# Side-chain substitutions in a minibinder against DinB

The target was the damage-inducible protein DinB from Alcaligenaceae.

Target sequence: MGSIDMFLRFSGYNRWMNERLYDVCSRLSEDELRLDMKSFFHSIHGTLNHILLADKVWLGRLTEQRFIVHSLDQTLYMDFPLLAQARMQTDLDIEHLVSELNPEDIEVPITYHSISENKQNTTTKGLILLHLFNHQTHHRGQITTMLIQLGYDYGNTDLMAMPSFKP

Starting minibinder: RPFTRETFKEIYKGMSPEGKKELKEKLVEFLKERAEKDGDKGFESFNKEDFIETISDLALYILFVRYLRANGLLD

Co-folded model of the target and the binder:
Amino acid sequence: MGSIDMFLRFSGYNRWMNERLYDVCSRLSEDELRLDMKSFFHSIHGTLNHILLADKVWLGRLTEQRFIVHSLDQTLYMDFPLLAQARMQTDLDIEHLVSELNPEDIEVPITYHSISENKQNTTTKGLILLHLFNHQTHHRGQITTMLIQLGYDYGNTDLMAMPSFKP
Amino acid sequence: RPFTRETFKEIYKGMSPEGKKELKEKLVEFLKERAEKDGDKGFESFNKEDFIETISDLALYILFVRYLRANGLLD
Repeated sequence: MGSIDMFLRFSGYNRWMNERLYDVCSRLSEDELRLDMKSFFHSIHGTLNHILLADKVWLGRLTEQRFIVHSLDQTLYMDFPLLAQARMQTDLDIEHLVSELNPEDIEVPITYHSISENKQNTTTKGLILLHLFNHQTHHRGQITTMLIQLGYDYGNTDLMAMPSFKP
Repeated sequence: RPFTRETFKEIYKGMSPEGKKELKEKLVEFLKERAEKDGDKGFESFNKEDFIETISDLALYILFVRYLRANGLLD
């Protein structure tokens, strides 16, 4: 299995999980969405905003259409329906970008300004994509923890549970 | 039975094209009023016609649930 096929599978898993988690989150009240549960980005709503912000920043670096943010905890969308629409569109944009990759794109160098480190870094497109999907899974783990603590079941999160993951 | 995304899909699928358009327009006006009231900066680039044309099924469902709650039509 080549790197591009793995990224295609990760982009599908990302969309599958985001659709399912946003569906579960639609059952929360506005107070539950915003409740400070002491996670790094405080609430479910804050964490959902952060994942989207990070994805748009990394997509901007990958497409040379820079996405400007002032801080990593910036709220992109206060309104949950707007946030959900932006999430769904961003997942389509990620899948499209991955579907257009050629094997030689994986090693293309990218230099960017790291917001968290406040300095220039150089990496590859392949490593950016690897980080993008890994970062999403990390923070989705925080969301699923908060959902269970509020009494909401989010179902099976195993990659192999995705219908399209069959060998 | 609880109101779910699947229930919404069934209702929406059964609506006329005119009914679907009218529903989307009503929901977008609801969204606009909320976002303007709250000063949501993500709304500054909002275009109603583009949003109606591109809104995902999931986002539409979520907006509909929020609309029903705000109008006392959902427990």

Every structure here was computed, and every binding outcome was predicted from those structures rather than measured.

## Step 1: Arg5 and Leu63

What tyrosine in place of Arg5 and methionine in place of Leu63 did to predicted binding was weaken it. On the binder's first helix, Tyr5 kept arginine's contact with target Asp23 and added a hydrogen bond to Glu19. Met63, on the fourth helix, still lay against target Pro81. However, binder Asp40 and Arg66 lost hydrogen bonds to the target backbone, possibly offsetting the gain. The starting design remained the baseline.

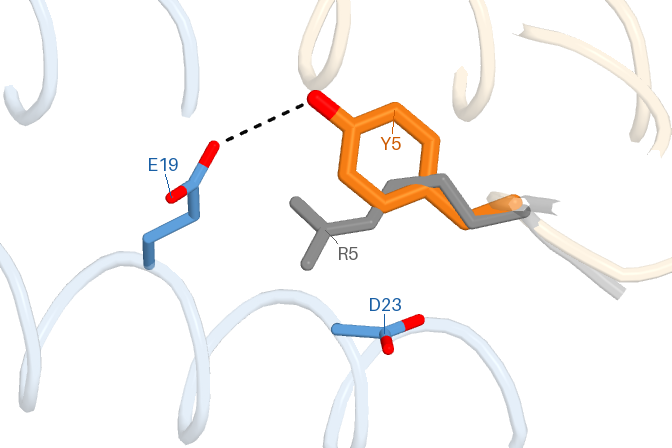
Tyrosine (orange) in place of binder Arg5 (gray), with target Glu19 and Asp23 (blue). The close-ups each come from a single predicted structure, whose polar contacts are dashed; the text follows the consensus of the predictions, so the two can differ.

## Step 2: Asp40

Asparagine in place of Asp40 is worth a look, because it hardly moved predicted binding. This loop aspartate had hydrogen-bonded to the backbone of target Met78 and Asp79, whereas the neutral amide made no lasting contact. Those bonds apparently contributed little overall. The baseline stood.

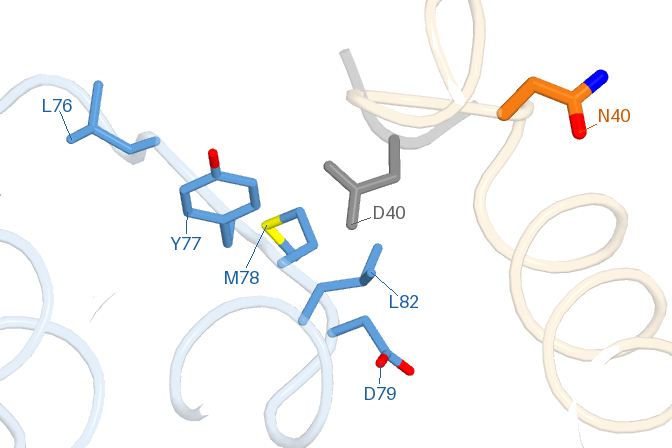
Asparagine in place of binder Asp40, with target Leu76, Tyr77, Met78, Asp79 and Leu82.

## Step 3: Arg34 and Ser56

The sequence containing glutamine in place of Arg34 and proline in place of Ser56 was predicted to bind far more loosely, and could not be placed reliably on the target. Binder Arg34, on the second helix, had formed a salt bridge with target Asp79, while the loop residue Ser56 had hydrogen-bonded to target Gln85. Glutamine lacks the charge, and proline lacks both a hydroxyl and a backbone NH, so either could have been responsible. Both were discarded.

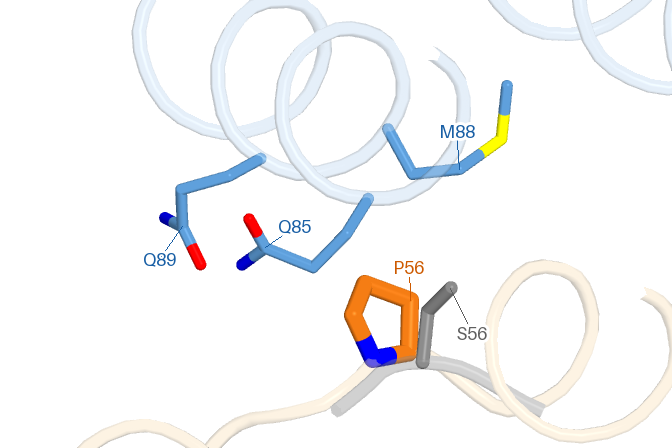
Proline in place of binder Ser56, with target Gln85, Met88 and Gln89.

## Step 4: Phe51 and Arg66

What leucine in place of Phe51 and alanine in place of Arg66 produced was essentially unaltered binding in the model. Leu51, on the third helix, kept target Gln85 but lost Leu82. Ala66 merely grazed target Pro81, giving up arginine's salt bridge to Glu30 and hydrogen bonds to the Ser26 and Leu28 backbone. New contacts from binder Ser45 and Phe46 to target Tyr77 may have compensated. The baseline was unchanged.

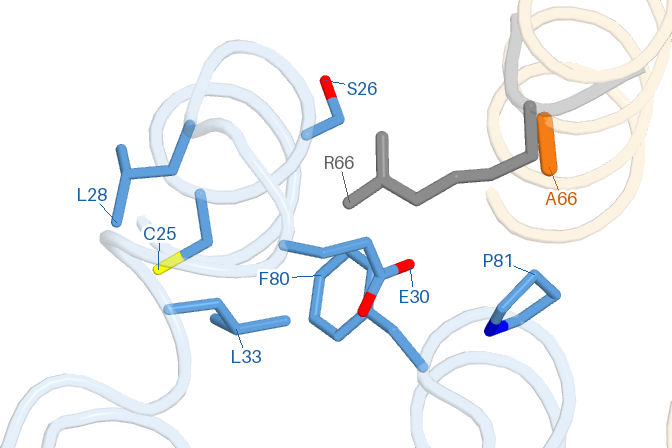
Alanine in place of binder Arg66, with target residues including Ser26, Leu28, Glu30 and Pro81.

## Step 5: Leu63

The expected effect on affinity of phenylalanine in place of Leu63 was strongly detrimental. The ring reached target Leu82 as well as Pro81, but binder Ser56 lost a hydrogen bond to target Gln85, and binder Arg66 lost one to Ser26. The extra bulk may have disturbed the fit of neighboring residues. Leucine stayed.

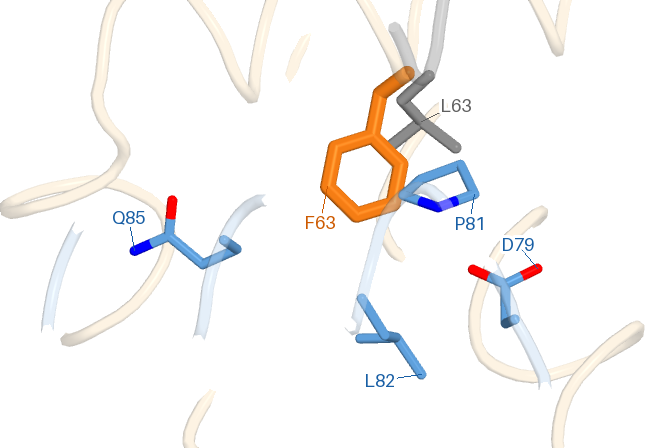
Phenylalanine in place of binder Leu63, with target Asp79, Pro81, Leu82 and Gln85.

## Step 6: Arg5 and Thr54

What tyrosine in place of Arg5 and asparagine in place of Thr54 did to computed binding was strengthen it. Tyr5 still rested on target Asp23, and Asn54, on the third helix, preserved a backbone hydrogen bond to target Gln85. Binder Ile62 newly met target Tyr22, but the contacts explain little of the gain. The pair entered the baseline, suggesting that Met63 had been the liability in step 1.

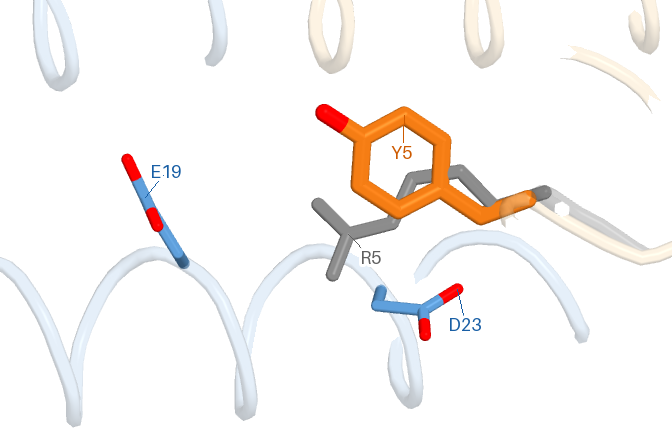
Tyrosine in place of binder Arg5, with target Glu19 and Asp23.

## Step 7: Leu58 and Ala59

Isoleucine in place of Leu58 with serine in place of Ala59 deserves a look, because it impaired predicted binding. On the fourth helix, Ile58 kept target Glu19 and Asp23 but lost Met88, while Ser59 traded Ala84 and Gln85 for Met88. The binder shifted, and its Asn54 lost the bond to target Gln85. Earlier branching at 58 or a hydroxyl at 59 may have fitted this close-packed surface poorly. Neither was kept.

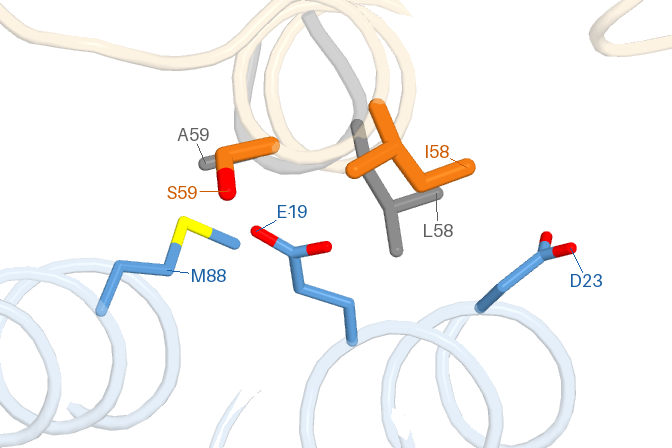
Isoleucine and serine in place of binder Leu58 and Ala59, with the old binder overlaid on the new pose and target Glu19, Asp23 and Met88.

## Step 8: Ser56 and Val65

The sequence containing tyrosine in place of Ser56 and proline in place of Val65 bound more tightly in the prediction. Tyr56 kept the backbone hydrogen bond to target Gln85, spread across Gln85, Met88, Gln89 and Leu92, and hydrogen-bonded to Gln89. A broad ring with a polar tip suits such a mixed surface. Val65, on the fourth helix, had only brushed target Ser26, and proline made no consistent contact. Tyrosine seemed the likelier contributor, though untested alone. Both were carried forward.

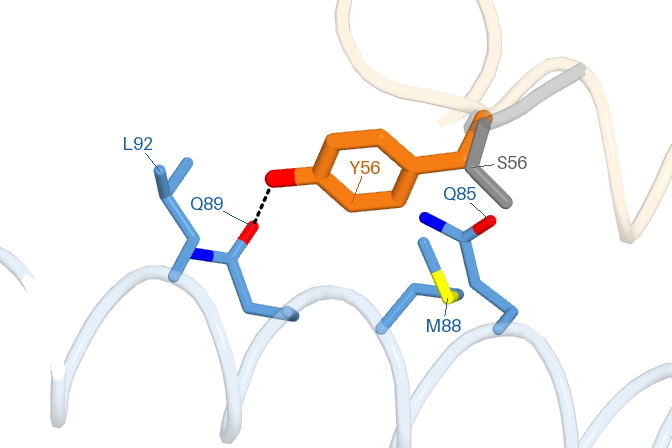
Tyrosine in place of binder Ser56, with target Gln85, Met88, Gln89 and Leu92.

## Step 9: Asp38 and Leu63

What threonine in place of Asp38 and lysine in place of Leu63 produced was much weaker predicted binding, with no dependable arrangement on the target. Threonine removed a negative charge on the second helix near target Asp79, which would ordinarily help. Lysine brought a charge where leucine had covered nonpolar target Pro81, making it the more plausible cause. The baseline stood.

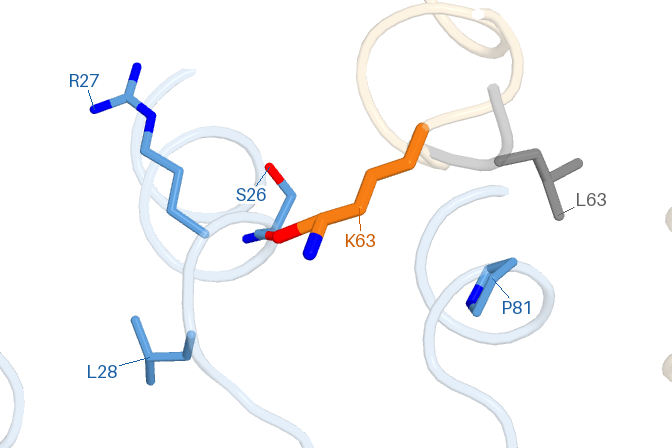
Lysine in place of binder Leu63, with target Ser26, Arg27, Leu28 and Pro81.

## Step 10: Leu58

The expected effect on affinity of methionine in place of Leu58 was beneficial. Met58 retained target Glu19 and Met88 and also reached Tyr22, while binder Tyr5 gained a backbone hydrogen bond to target Asp23. A longer, unbranched chain probably fitted between these target helices better than leucine or isoleucine. Methionine joined the baseline.

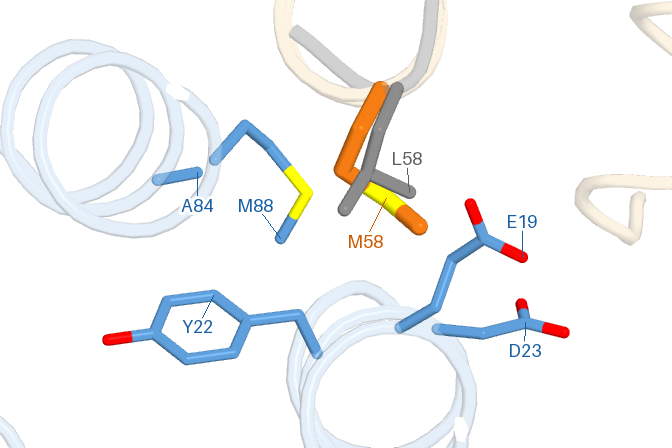
Methionine in place of binder Leu58, with target Glu19, Tyr22, Asp23, Ala84 and Met88.

## Step 11: Leu31

What lysine in place of Leu31 did to predicted binding was weaken it sharply, leaving the binder's position uncertain. From the second helix, leucine had covered target Pro81 and Leu82. Although acidic target Asp79 lay nearby, burying a charge against this nonpolar patch was probably too costly. Leucine was retained.

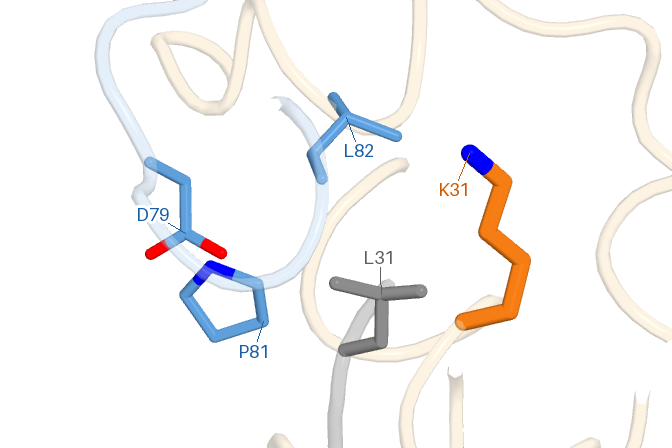
Lysine in place of binder Leu31, overlaid on the earlier pose, with target Asp79, Pro81 and Leu82.

## Step 12: Asp38 and Tyr61

Arginine in place of Asp38 with histidine in place of Tyr61 merits a look, because it improved modelled binding. Aspartate had sat near the like charge of target Asp79. Arginine formed salt bridges with both Asp79 and Glu30, despite approaching the target's own Arg34. His61, on the fourth helix, kept tyrosine's hydrogen bonds to target Asp23 and Ser26 with less packing. Charge reversal offered the clearest explanation, though it was not isolated. Both entered the baseline.

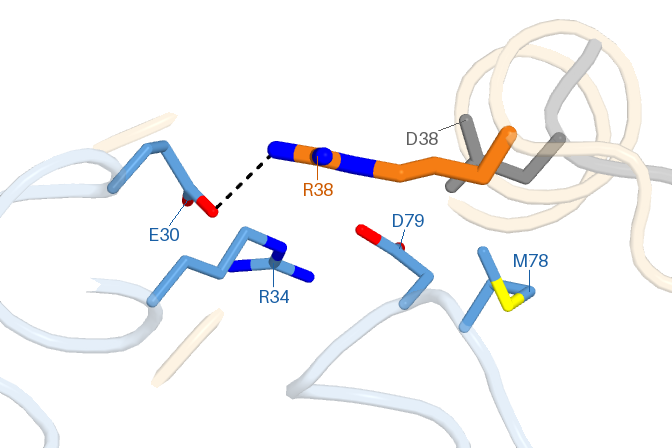
Arginine in place of binder Asp38, with target Glu30, Arg34, Met78 and Asp79.

## Step 13: Phe3 and Pro65

The sequence containing leucine in place of Phe3 and valine in place of Pro65 was computed to bind more loosely. Leu3, in the opening loop, lost phenylalanine's glancing contacts with target Asp23 and Arg27, while the restored valine skimmed Ser26. Binder Arg38 lost its salt bridge to target Glu30, so the harm may have been indirect. Neither substitution was adopted.

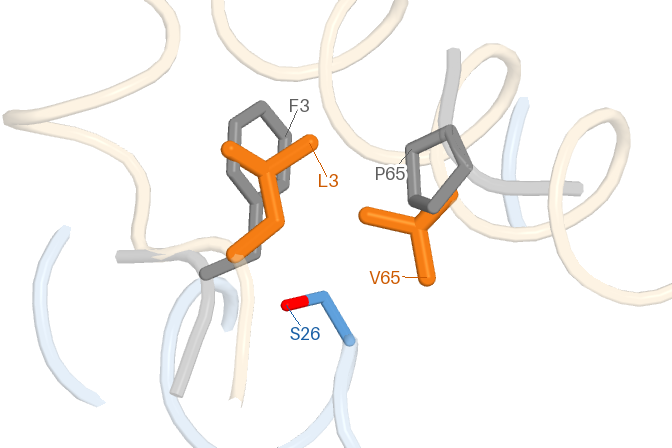
Leucine and valine in place of binder Phe3 and Pro65, with target Ser26.

## Step 14: Phe3 and Ile62

What glutamine in place of Phe3 and arginine in place of Ile62 produced was far weaker predicted binding, without a trustworthy model of the complex. Phe3 had been peripheral, whereas Ile62, on the fourth helix, had nestled against target Phe80 and Pro81. A long, charged side chain on that hydrophobic surface was the likelier problem. The baseline held.

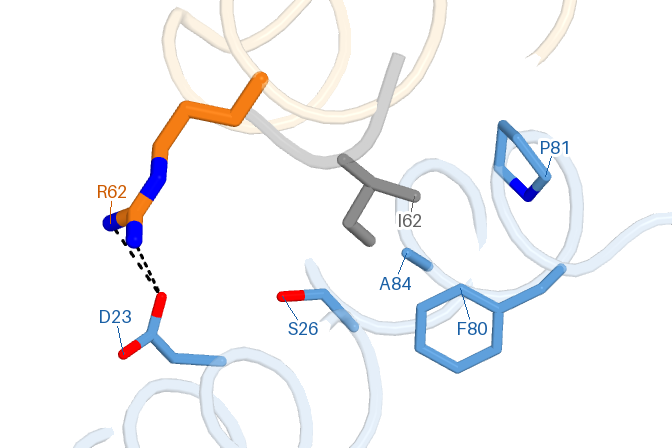
Arginine in place of binder Ile62, with target Asp23, Ser26, Phe80, Pro81 and Ala84.

## Step 15: Ala35 and Ile62

The expected effect on affinity of phenylalanine in place of Ala35 and valine in place of Ile62 was detrimental. Phe35, on the second helix, pressed on target Leu82, which alanine had scarcely reached. Val62 still met target Phe80 and Pro81, but binder Arg38 lost its bridge to target Glu30. Either crowding by the ring or looser filling by valine could explain the result. Both were dropped.

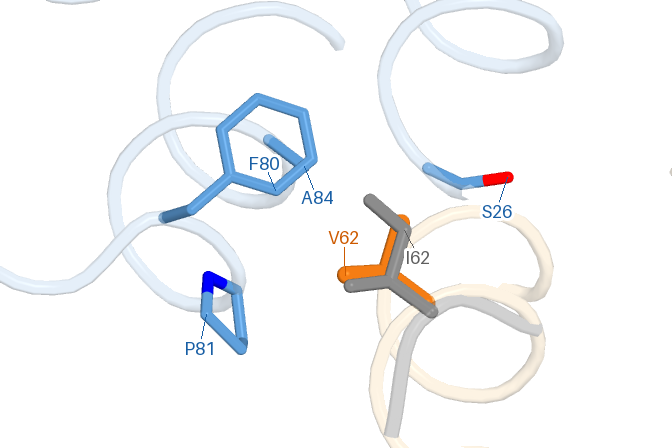
Valine in place of binder Ile62, with target Ser26, Phe80, Pro81 and Ala84.

## What the predictions favor against DinB

The best design came from step 12 and was predicted to bind far better than the start, with a confidently modelled interface. It carried forward Tyr5, Arg38, Asn54, Tyr56, Met58, His61 and Pro65.

Final minibinder: RPFTYETFKEIYKGMSPEGKKELKEKLVEFLKERAEKRGDKGFESFNKEDFIENIYDMALHILFPRYLRANGLLD

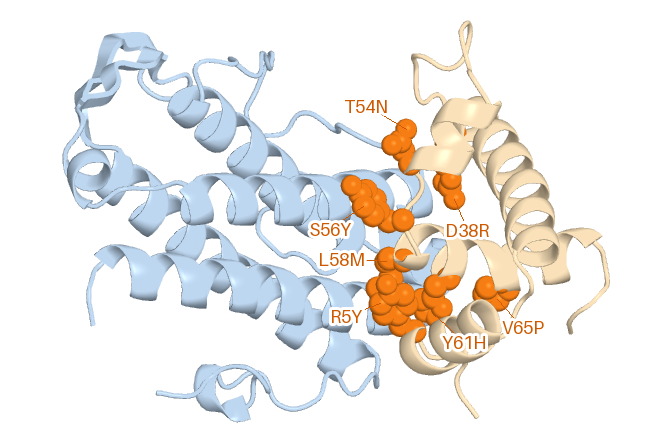
The final complex, with the target pale blue, the binder pale orange and the substituted side chains as orange spheres.

The predictions favor covering target Phe80, Pro81 and Leu82 with medium-sized aliphatic side chains: binder Leu31, Ile62 and Leu63. Nearby, they favor flexible methionine at binder position 58, reaching target Tyr22 and Met88, with alanine kept at 59.

Around this core, the favored designs offered binder Arg34 and Arg38 to target Glu30 and Asp79, and laid binder Tyr56 along the target helix from Gln85 to Leu92. The binder backbone at 54 and 56 hydrogen-bonded to target Gln85, and binder His61 to target Asp23 and Ser26. Binder Asp40 and Arg66 appeared more dispensable than their contacts suggested.

The predictions argue against lysine at 31 and phenylalanine at 63. Less certainly, since these came in pairs, they also argue against lysine or methionine at 63, arginine at 62, proline at 56 and removing the charge at 34.